Shaping a nanobody against a mycobacterial DUF6966 protein

The surface this nanobody covers is mostly one face of a helix, with acidic residues around the loop leading into it and a mix of small, charged and aromatic side chains further along. It belongs to the DUF6966 domain-containing protein of Mycobacterium sp. 852002-51163_SCH5372311.

Target sequence: MINAMQTDGTGRDRDVEVPPDLLSALNALIERLPAIDVGTGWTDGERWAARLTASRRRIARGDPYGVNDLLAAFGGMGSFSDLYLDDDLDGLRSRVAAIAYETARRLGIQA

Starting binder: QVQLQESGGGLVQAGGSLRLSCAASGNTFSGNDYGWYRQAPGKEREFVAAISRRGNATYADSVKGRFTISRDNAKNTVYLQMNSLKPEDTAVYYCASLNYGYWGQGTQVTVSS

Modelled complex:
């Protein structure tokens, strides 16, 4: 079990193992979400980008429950999983979920 | 709830091919996303491939171009076609539901040189 530690991320070894692939995929997803709103009059992309950004901030600060917070977006009716995305973004969403579930399992916090 | 059962593992020579199956039982197969993962002895479990409910696939860089994930909603089954196998592909392979975190028991793949 990896214990969370207070660090500012200044090049020290991290005690909380967060895969670089998770953060990279999550960043890519967040950056592209607002574009789905263009021409629709809806704000779903912006709203979900903000929601996932909150989870990303917790993960980046070494909060192991940040991954659990991220996973909460993927469950249930009306969740992020139900939002229509084009094929490329849909695949990226599945990649984020897959890495997040494995990360949660490794950290011992999966529901 | 979902039960997942992997099959199709075995011993195969380097350069060979193998097709893994993951049979899902329970409700809502077509509404779920699925993934394949693997764990080699002494290593962390790692992501291999995922497929969305709409059939959109993504892959780990280490398997891209060699492995293909697919699904057959009529048979409630997810597949992993593994081509050009290498000794470093030796691992226990796991199927998982990405919406609910259910895991199969795994199937062993051993690639001999």

All structures and outcomes here come from computation, with nothing measured. Numbering runs sequentially along each chain, not by an antibody scheme. Each candidate is built from and compared with the reference, the best design so far. Mutations are always in the binder.

Problem: Binder Asp33, in CDR1, hydrogen-bonds to target Ser94, and Tyr59, in CDR2, bonds through its backbone to target Arg95. What consequence do p.Asp33Ser and p.Tyr59Phe together have for binding?

Solution: Predicted binding becomes much weaker, and no reliable pose emerges. Serine may be too short to reach Ser94, but this pair cannot separate the two effects.

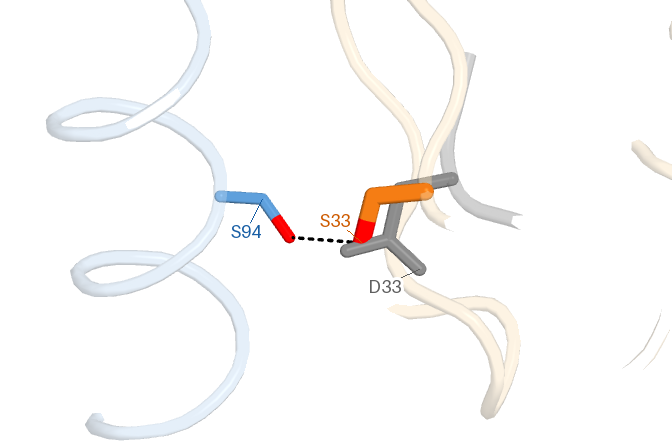
The p.Asp33Ser site by target Ser94, with the old side chain gray, the new one orange and target residues blue. Each close-up shows one of several predicted models, with close polar atoms joined by dashes; only those that persist from model to model count as bonds in the text.

Problem: Binder Ser52, in CDR2, hydrogen-bonds to target Asp90. In what direction, if any, would p.Ser52Asn move binding?

Solution: Sharply downward in the prediction, which cannot place the binder with confidence. Asparagine can also donate a hydrogen bond, so its extra bulk is the likelier trouble.

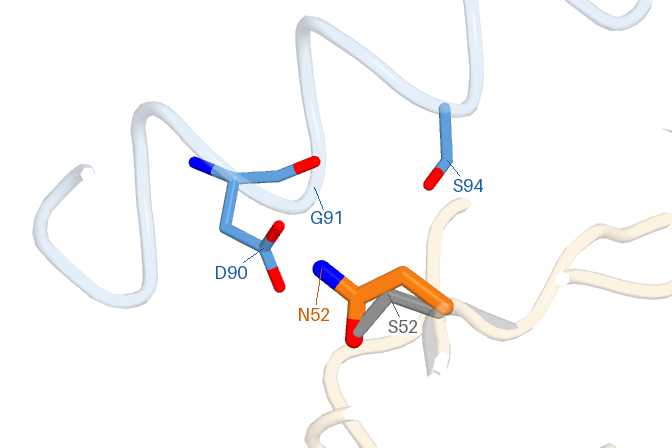
The p.Ser52Asn variant laid onto the earlier pose, with target Asp90, Gly91 and Ser94.

Problem: Binder Leu98, in CDR3, rests against target Ala98 and makes a backbone hydrogen bond to target Tyr101. What verdict would you give p.Leu98Ala?

Solution: Favourable; predicted binding goes up, and this candidate becomes the reference. The alanine still touches target Ala98, though the backbone bond is gone. Leucine's shape may fit awkwardly against the helix.

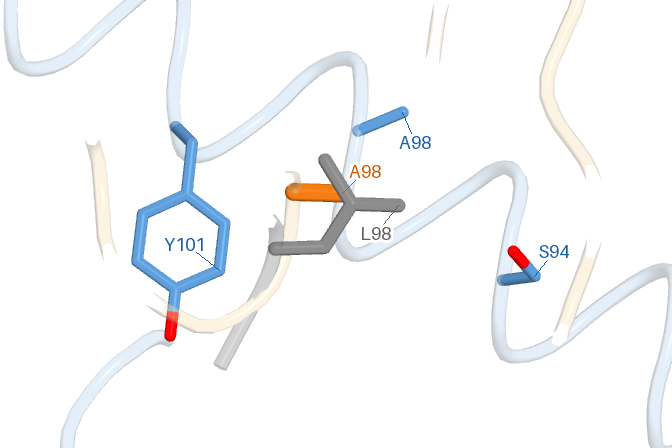
The p.Leu98Ala site with target Ser94, Ala98 and Tyr101.

Problem: In CDR2, binder Arg53 now only grazes target Ser81 and Asp82, while Thr58 lies against target Arg95 and hydrogen-bonds to it. Is p.Arg53Ser with p.Thr58Lys an upgrade?

Solution: No, a large predicted downgrade, with no dependable pose. Lysine would put a positive charge beside Arg95, a plausible cause, though neither mutation is isolated.

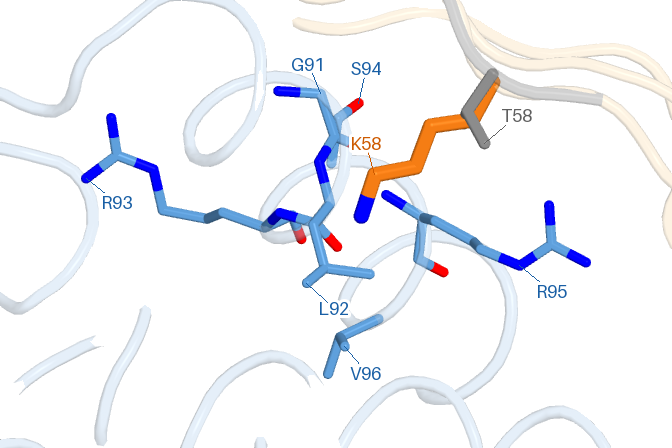
The p.Thr58Lys change laid onto the earlier pose, with target Gly91 through Val96.

Problem: Binder Asn99, in CDR3, hydrogen-bonds through its backbone to target Tyr101. How does p.Asn99Ser affect binding?

Solution: Modelled binding becomes far weaker and the pose uncertain. Serine offers the same backbone, so the contacts do not explain the loss.

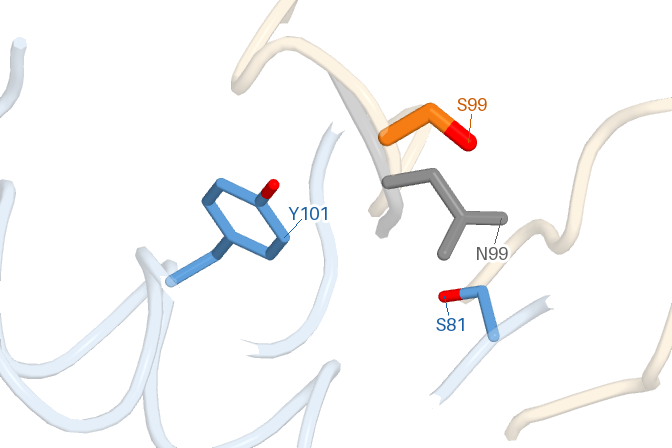
The p.Asn99Ser site with target Ser81 and Tyr101.

Problem: Binder Arg54, in CDR2, lies against target Tyr84 and Asp90, forms a salt bridge with Asp90 and hydrogen-bonds to the backbone of Leu85, with the like charge of target Arg93 nearby. Which way would p.Arg54Asn move binding?

Solution: Steeply downward, by prediction, leaving no trustworthy pose. A short, neutral amide probably cannot replace arginine's reach and charge at this acidic loop.

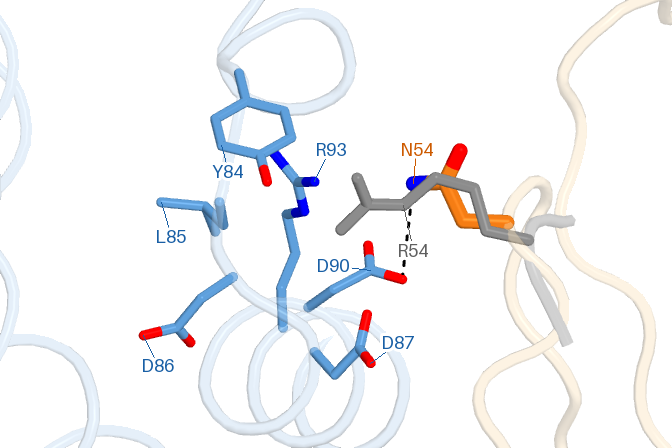
The p.Arg54Asn site with target Tyr84 through Asp87, Asp90 and Arg93.

Problem: Binder Arg53 just brushes target Ser81 and Asp82. What verdict would you give p.Arg53Asn?

Solution: Strongly unfavourable; computed binding goes down and no pose is settled on. Such faint contacts do not account for so large a drop.

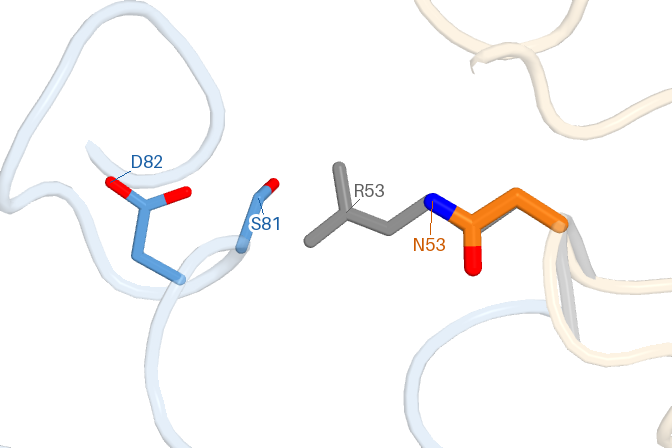
The p.Arg53Asn site with target Ser81 and Asp82.

Problem: Binder Asp33 still hydrogen-bonds to target Ser94. Is p.Asp33Ser alone an upgrade?

Solution: No, it is predicted to be a severe downgrade, without a credible pose. This mutation does harm without any change at Tyr59, which suggests that Ser94 needs the carboxylate as its hydrogen-bond acceptor.

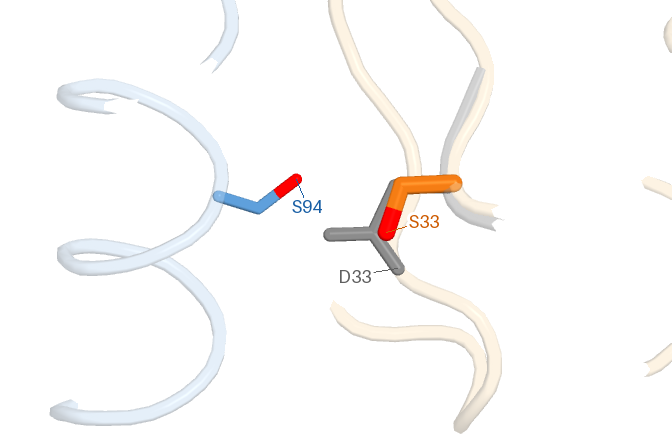
The p.Asp33Ser variant laid onto the earlier pose, with target Ser94.

Problem: Binder Thr58 contacts and hydrogen-bonds to target Arg95, and binder Ala98 touches target Ala98. What consequence follows from p.Thr58Tyr with p.Ala98Leu?

Solution: Expected binding becomes much weaker, and the binder cannot be placed reliably. Returning to leucine undoes an earlier gain, and a tyrosine ring may crowd the helix, but their shares are unknown.

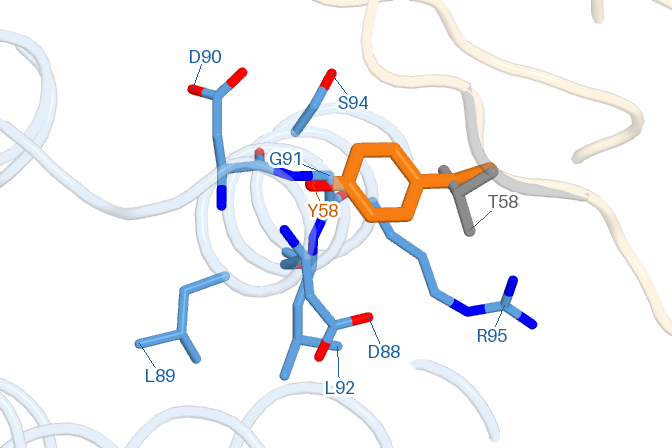
The p.Thr58Tyr change laid onto the earlier pose, with target Asp88 through Leu92, Ser94 and Arg95.

Problem: Binder Thr58 has target Arg95 as its one partner. In what direction would p.Thr58Asp move binding?

Solution: Strongly upward in the prediction, making this the new reference. Asp58 forms a salt bridge with Arg95 and nestles against target Gly91, Leu92 and Arg95, while binder Ala50 regains contact with target Ser94. The gain probably comes from a polar group well placed for the arginine, together with broader packing.

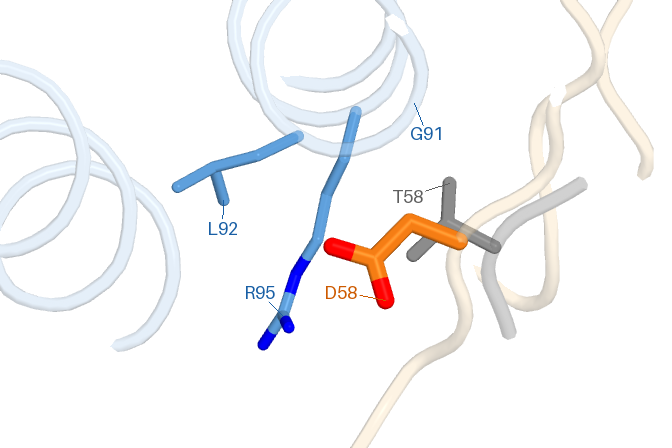
The p.Thr58Asp site with target Gly91, Leu92 and Arg95.

Problem: Binder Asp58 now pairs with target Arg95 and touches Gly91 and Leu92. What verdict would you give p.Asp58Leu?

Solution: Very unfavourable; predicted binding falls and no convincing pose remains. Leucine resembles aspartate in outline but cannot accept a hydrogen bond, so filling the space appears insufficient.

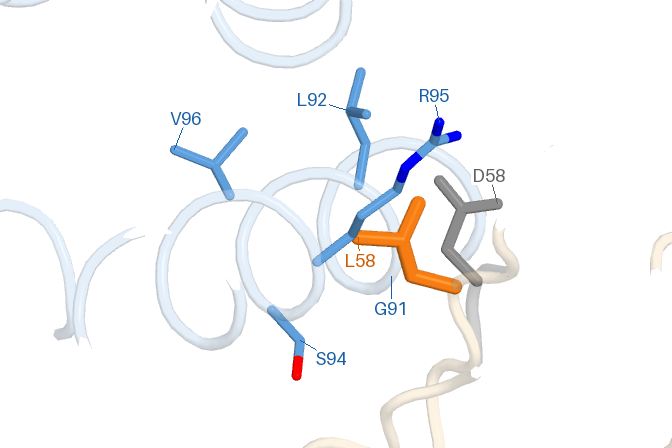
The p.Asp58Leu variant laid onto the earlier pose, with target Gly91, Leu92 and Ser94 through Val96.

Problem: Binder Tyr100, in CDR3, leans on target Tyr101 and Gln110. Is p.Tyr100Phe an upgrade?

Solution: No, more of a sidegrade in the model, so the reference stands. Phe100 makes no consistent contact with the target, suggesting that the tyrosine's contacts contribute little.

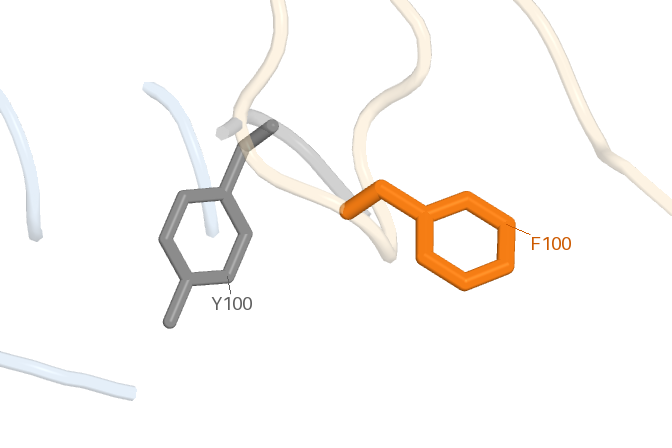
The p.Tyr100Phe site, with the old binder laid onto the new pose and no target residue near enough to draw.

Problem: In this reference, binder Arg53 only skims target Ser81. What consequence does p.Arg53Gly have?

Solution: Essentially none; predicted binding is unchanged and the reference stays. Gly53 has no lasting target contact, and binder Asp58 and Trp103 lose touch with target Gly91 and Glu102, respectively. The arginine seems dispensable here. Asparagine's earlier cost may reflect loop shape or the different reference.

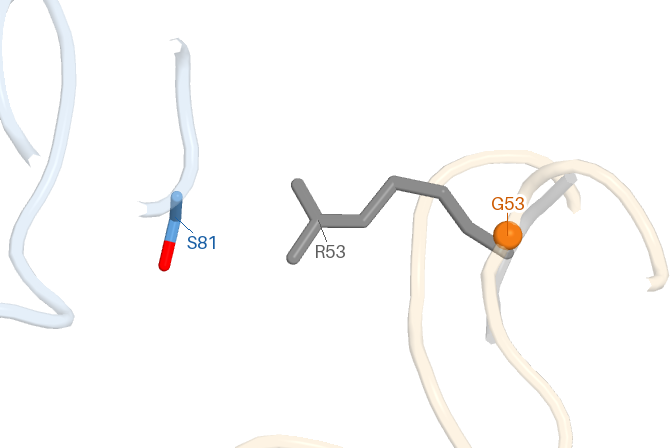
The p.Arg53Gly site with target Ser81.

Problem: Binder Ser52 keeps its hydrogen bond to target Asp90. With Asp58 now present, which way would p.Ser52Asn move binding?

Solution: Far downward again, as computed. Asn52 bonds to both Asp90 and Ser94, but binder Arg54 loses its packing on target Tyr84, its bond to the Leu85 backbone and a salt bridge it had gained with Asp87. The larger side chain appears to buy one hydrogen bond by displacing a more valuable neighbour.

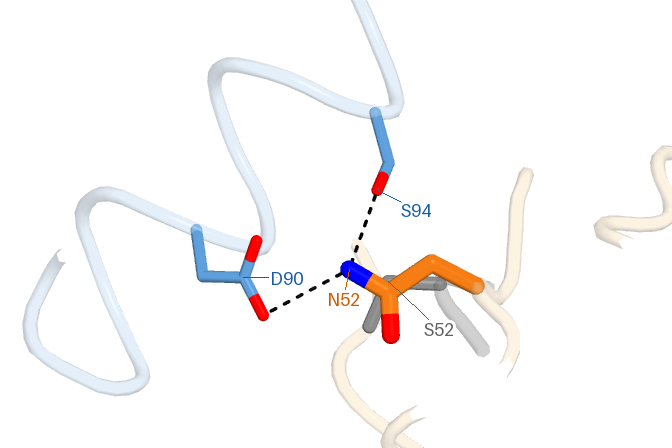
The p.Ser52Asn site with target Asp90 and Ser94.

Problem: Binder Asp58 sits against target Gly91, Leu92 and Arg95, with a salt bridge to the last. What verdict would you give p.Asp58Gln?

Solution: Neutral; predicted binding is about flat, and Asp58 is retained. Gln58 touches the same residues and hydrogen-bonds to Arg95. Elsewhere, binder Arg45 and Asn99 gain contacts with target Arg105 and Tyr101, while binder Ala50 and Asn56 lose packing on Ser94 and Asp90. A well-placed acceptor seems to matter more than a full negative charge.

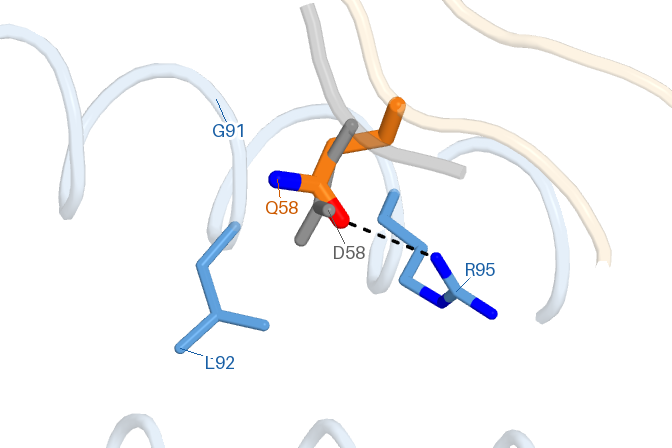
The p.Asp58Gln site with target Gly91, Leu92 and Arg95.

Problem: Binder Ala98 now rests on target Tyr101, which binder Asn99 hardly reaches. Is p.Ala98Ile with p.Asn99Met an upgrade?

Solution: Yes, a predicted upgrade, and both mutations enter the reference. Ile98 covers target Ala97 and Ala98, while Met99 extends to target Leu71 and Phe74. Binder Gly101 gains a backbone hydrogen bond to target Tyr101, and binder Trp103 trades contact with Glu102 for that same ring. Burying more nonpolar surface is the likely benefit, though neither mutation can be credited alone.

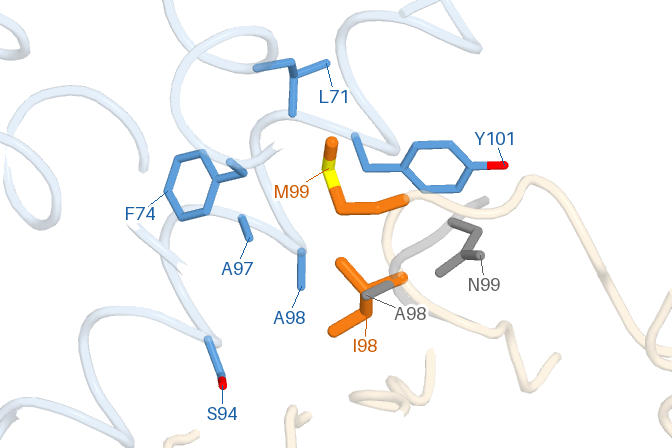
The p.Ala98Ile and p.Asn99Met sites with target Leu71, Phe74, Ser94, Ala97, Ala98 and Tyr101.

Problem: In CDR2, binder Ala50 touches target Ser94, while Arg54 engages target Tyr84 and Leu85 and forms salt bridges with Asp87 and Asp90. What consequence do p.Ala50Lys and p.Arg54Gln have?

Solution: Modelled binding becomes much weaker, with no secure pose. Glutamine cannot form those salt bridges, and lysine may be too long for alanine's niche. Either or both could be responsible.

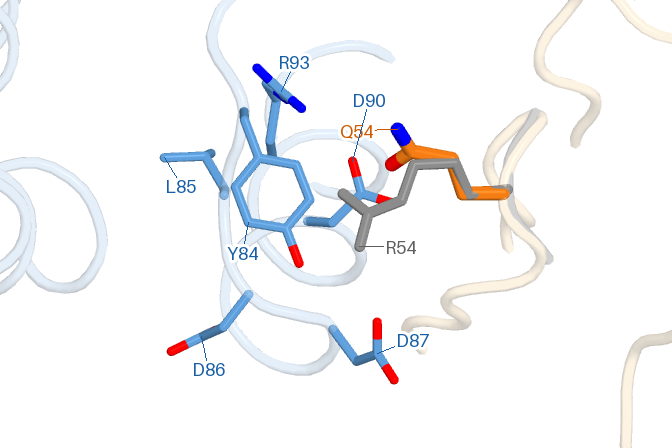
The p.Arg54Gln change laid onto the earlier pose, with target Tyr84 through Asp87, Asp90 and Arg93.

Problem: Binder Ile98 lies over target Ala97 and Ala98. In what direction, if any, would p.Ile98Val move binding?

Solution: It is expected to stay about where it is, so Ile98 remains. Valine covers both alanines, and binder Trp103 recovers contact with target Glu102. Isoleucine's extra carbon apparently adds little.

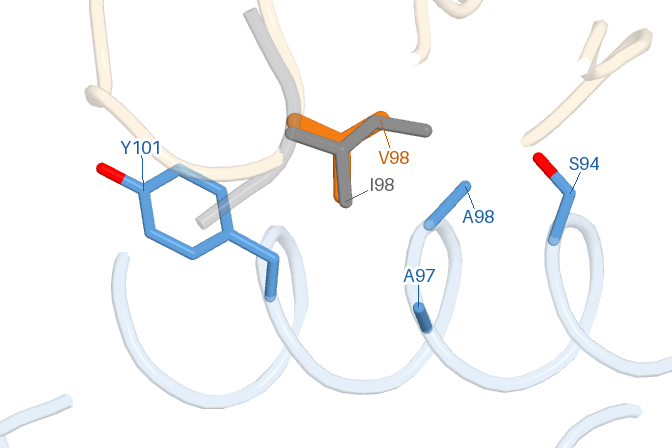
The p.Ile98Val site with target Ser94, Ala97, Ala98 and Tyr101.

Problem: Binder Ser52 hydrogen-bonds to target Asp90, and Ile98 meets target Ala97 and Ala98. What verdict would you give p.Ser52Asp with p.Ile98Leu?

Solution: Strongly unfavourable; predicted binding drops and the pose is unresolved. Aspartate would face the like charge of Asp90, and leucine has already trailed alanine at position 98, but the two effects cannot be separated.

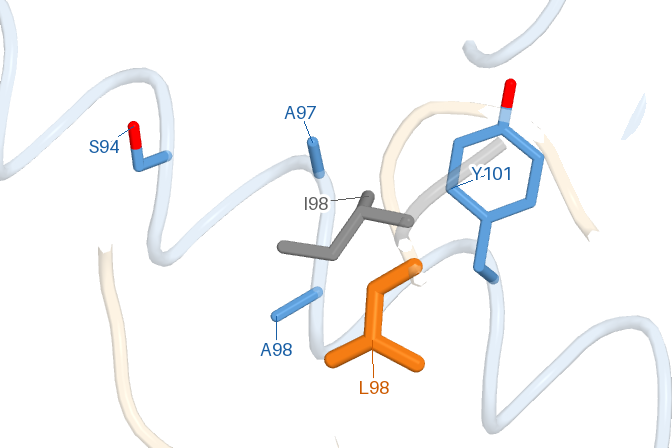
The p.Ile98Leu site with target Ser94, Ala97, Ala98 and Tyr101.

The best design overall carries p.Thr58Asp, p.Leu98Ile and p.Asn99Met relative to the start. It is predicted to bind far better, with a confidently modelled interface.

Final binder: QVQLQESGGGLVQAGGSLRLSCAASGNTFSGNDYGWYRQAPGKEREFVAAISRRGNADYADSVKGRFTISRDNAKNTVYLQMNSLKPEDTAVYYCASIMYGYWGQGTQVTVSS

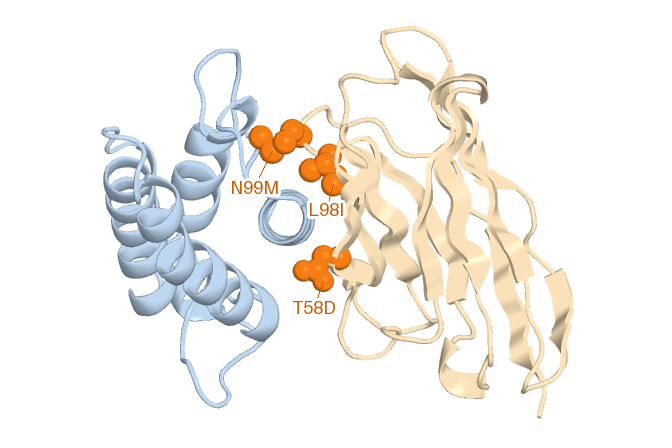
The final complex, with the target pale blue, the binder pale orange and side chains that differ from the start as orange spheres.

For the target's acidic patch at Asp87 and Asp90, the predictions favour a long, positive arginine at binder position 54 and a small serine at 52, with Asn56 adding hydrogen bonds. Along the helix, they favour aspartate at binder 33 for target Ser94, and aspartate or glutamine at binder 58 for target Arg95. Isoleucine or valine at binder 98 suits the target's two alanines, alongside a methionine at 99 that reaches target Leu71 and Phe74. The binder's framework residues Tyr37, Phe47 and Trp103 also cover the helix, though none is varied here.

The predictions argue against enlarging Ser52, shortening Asp33, replacing Arg54 with a neutral amide, or placing leucine at 58 or 98, asparagine at 53 or serine at 99. Lysine at 50, and lysine or tyrosine at 58, are suspect but appear only in pairs. Glycine at 53 and phenylalanine at 100 are tolerated without predicted gain.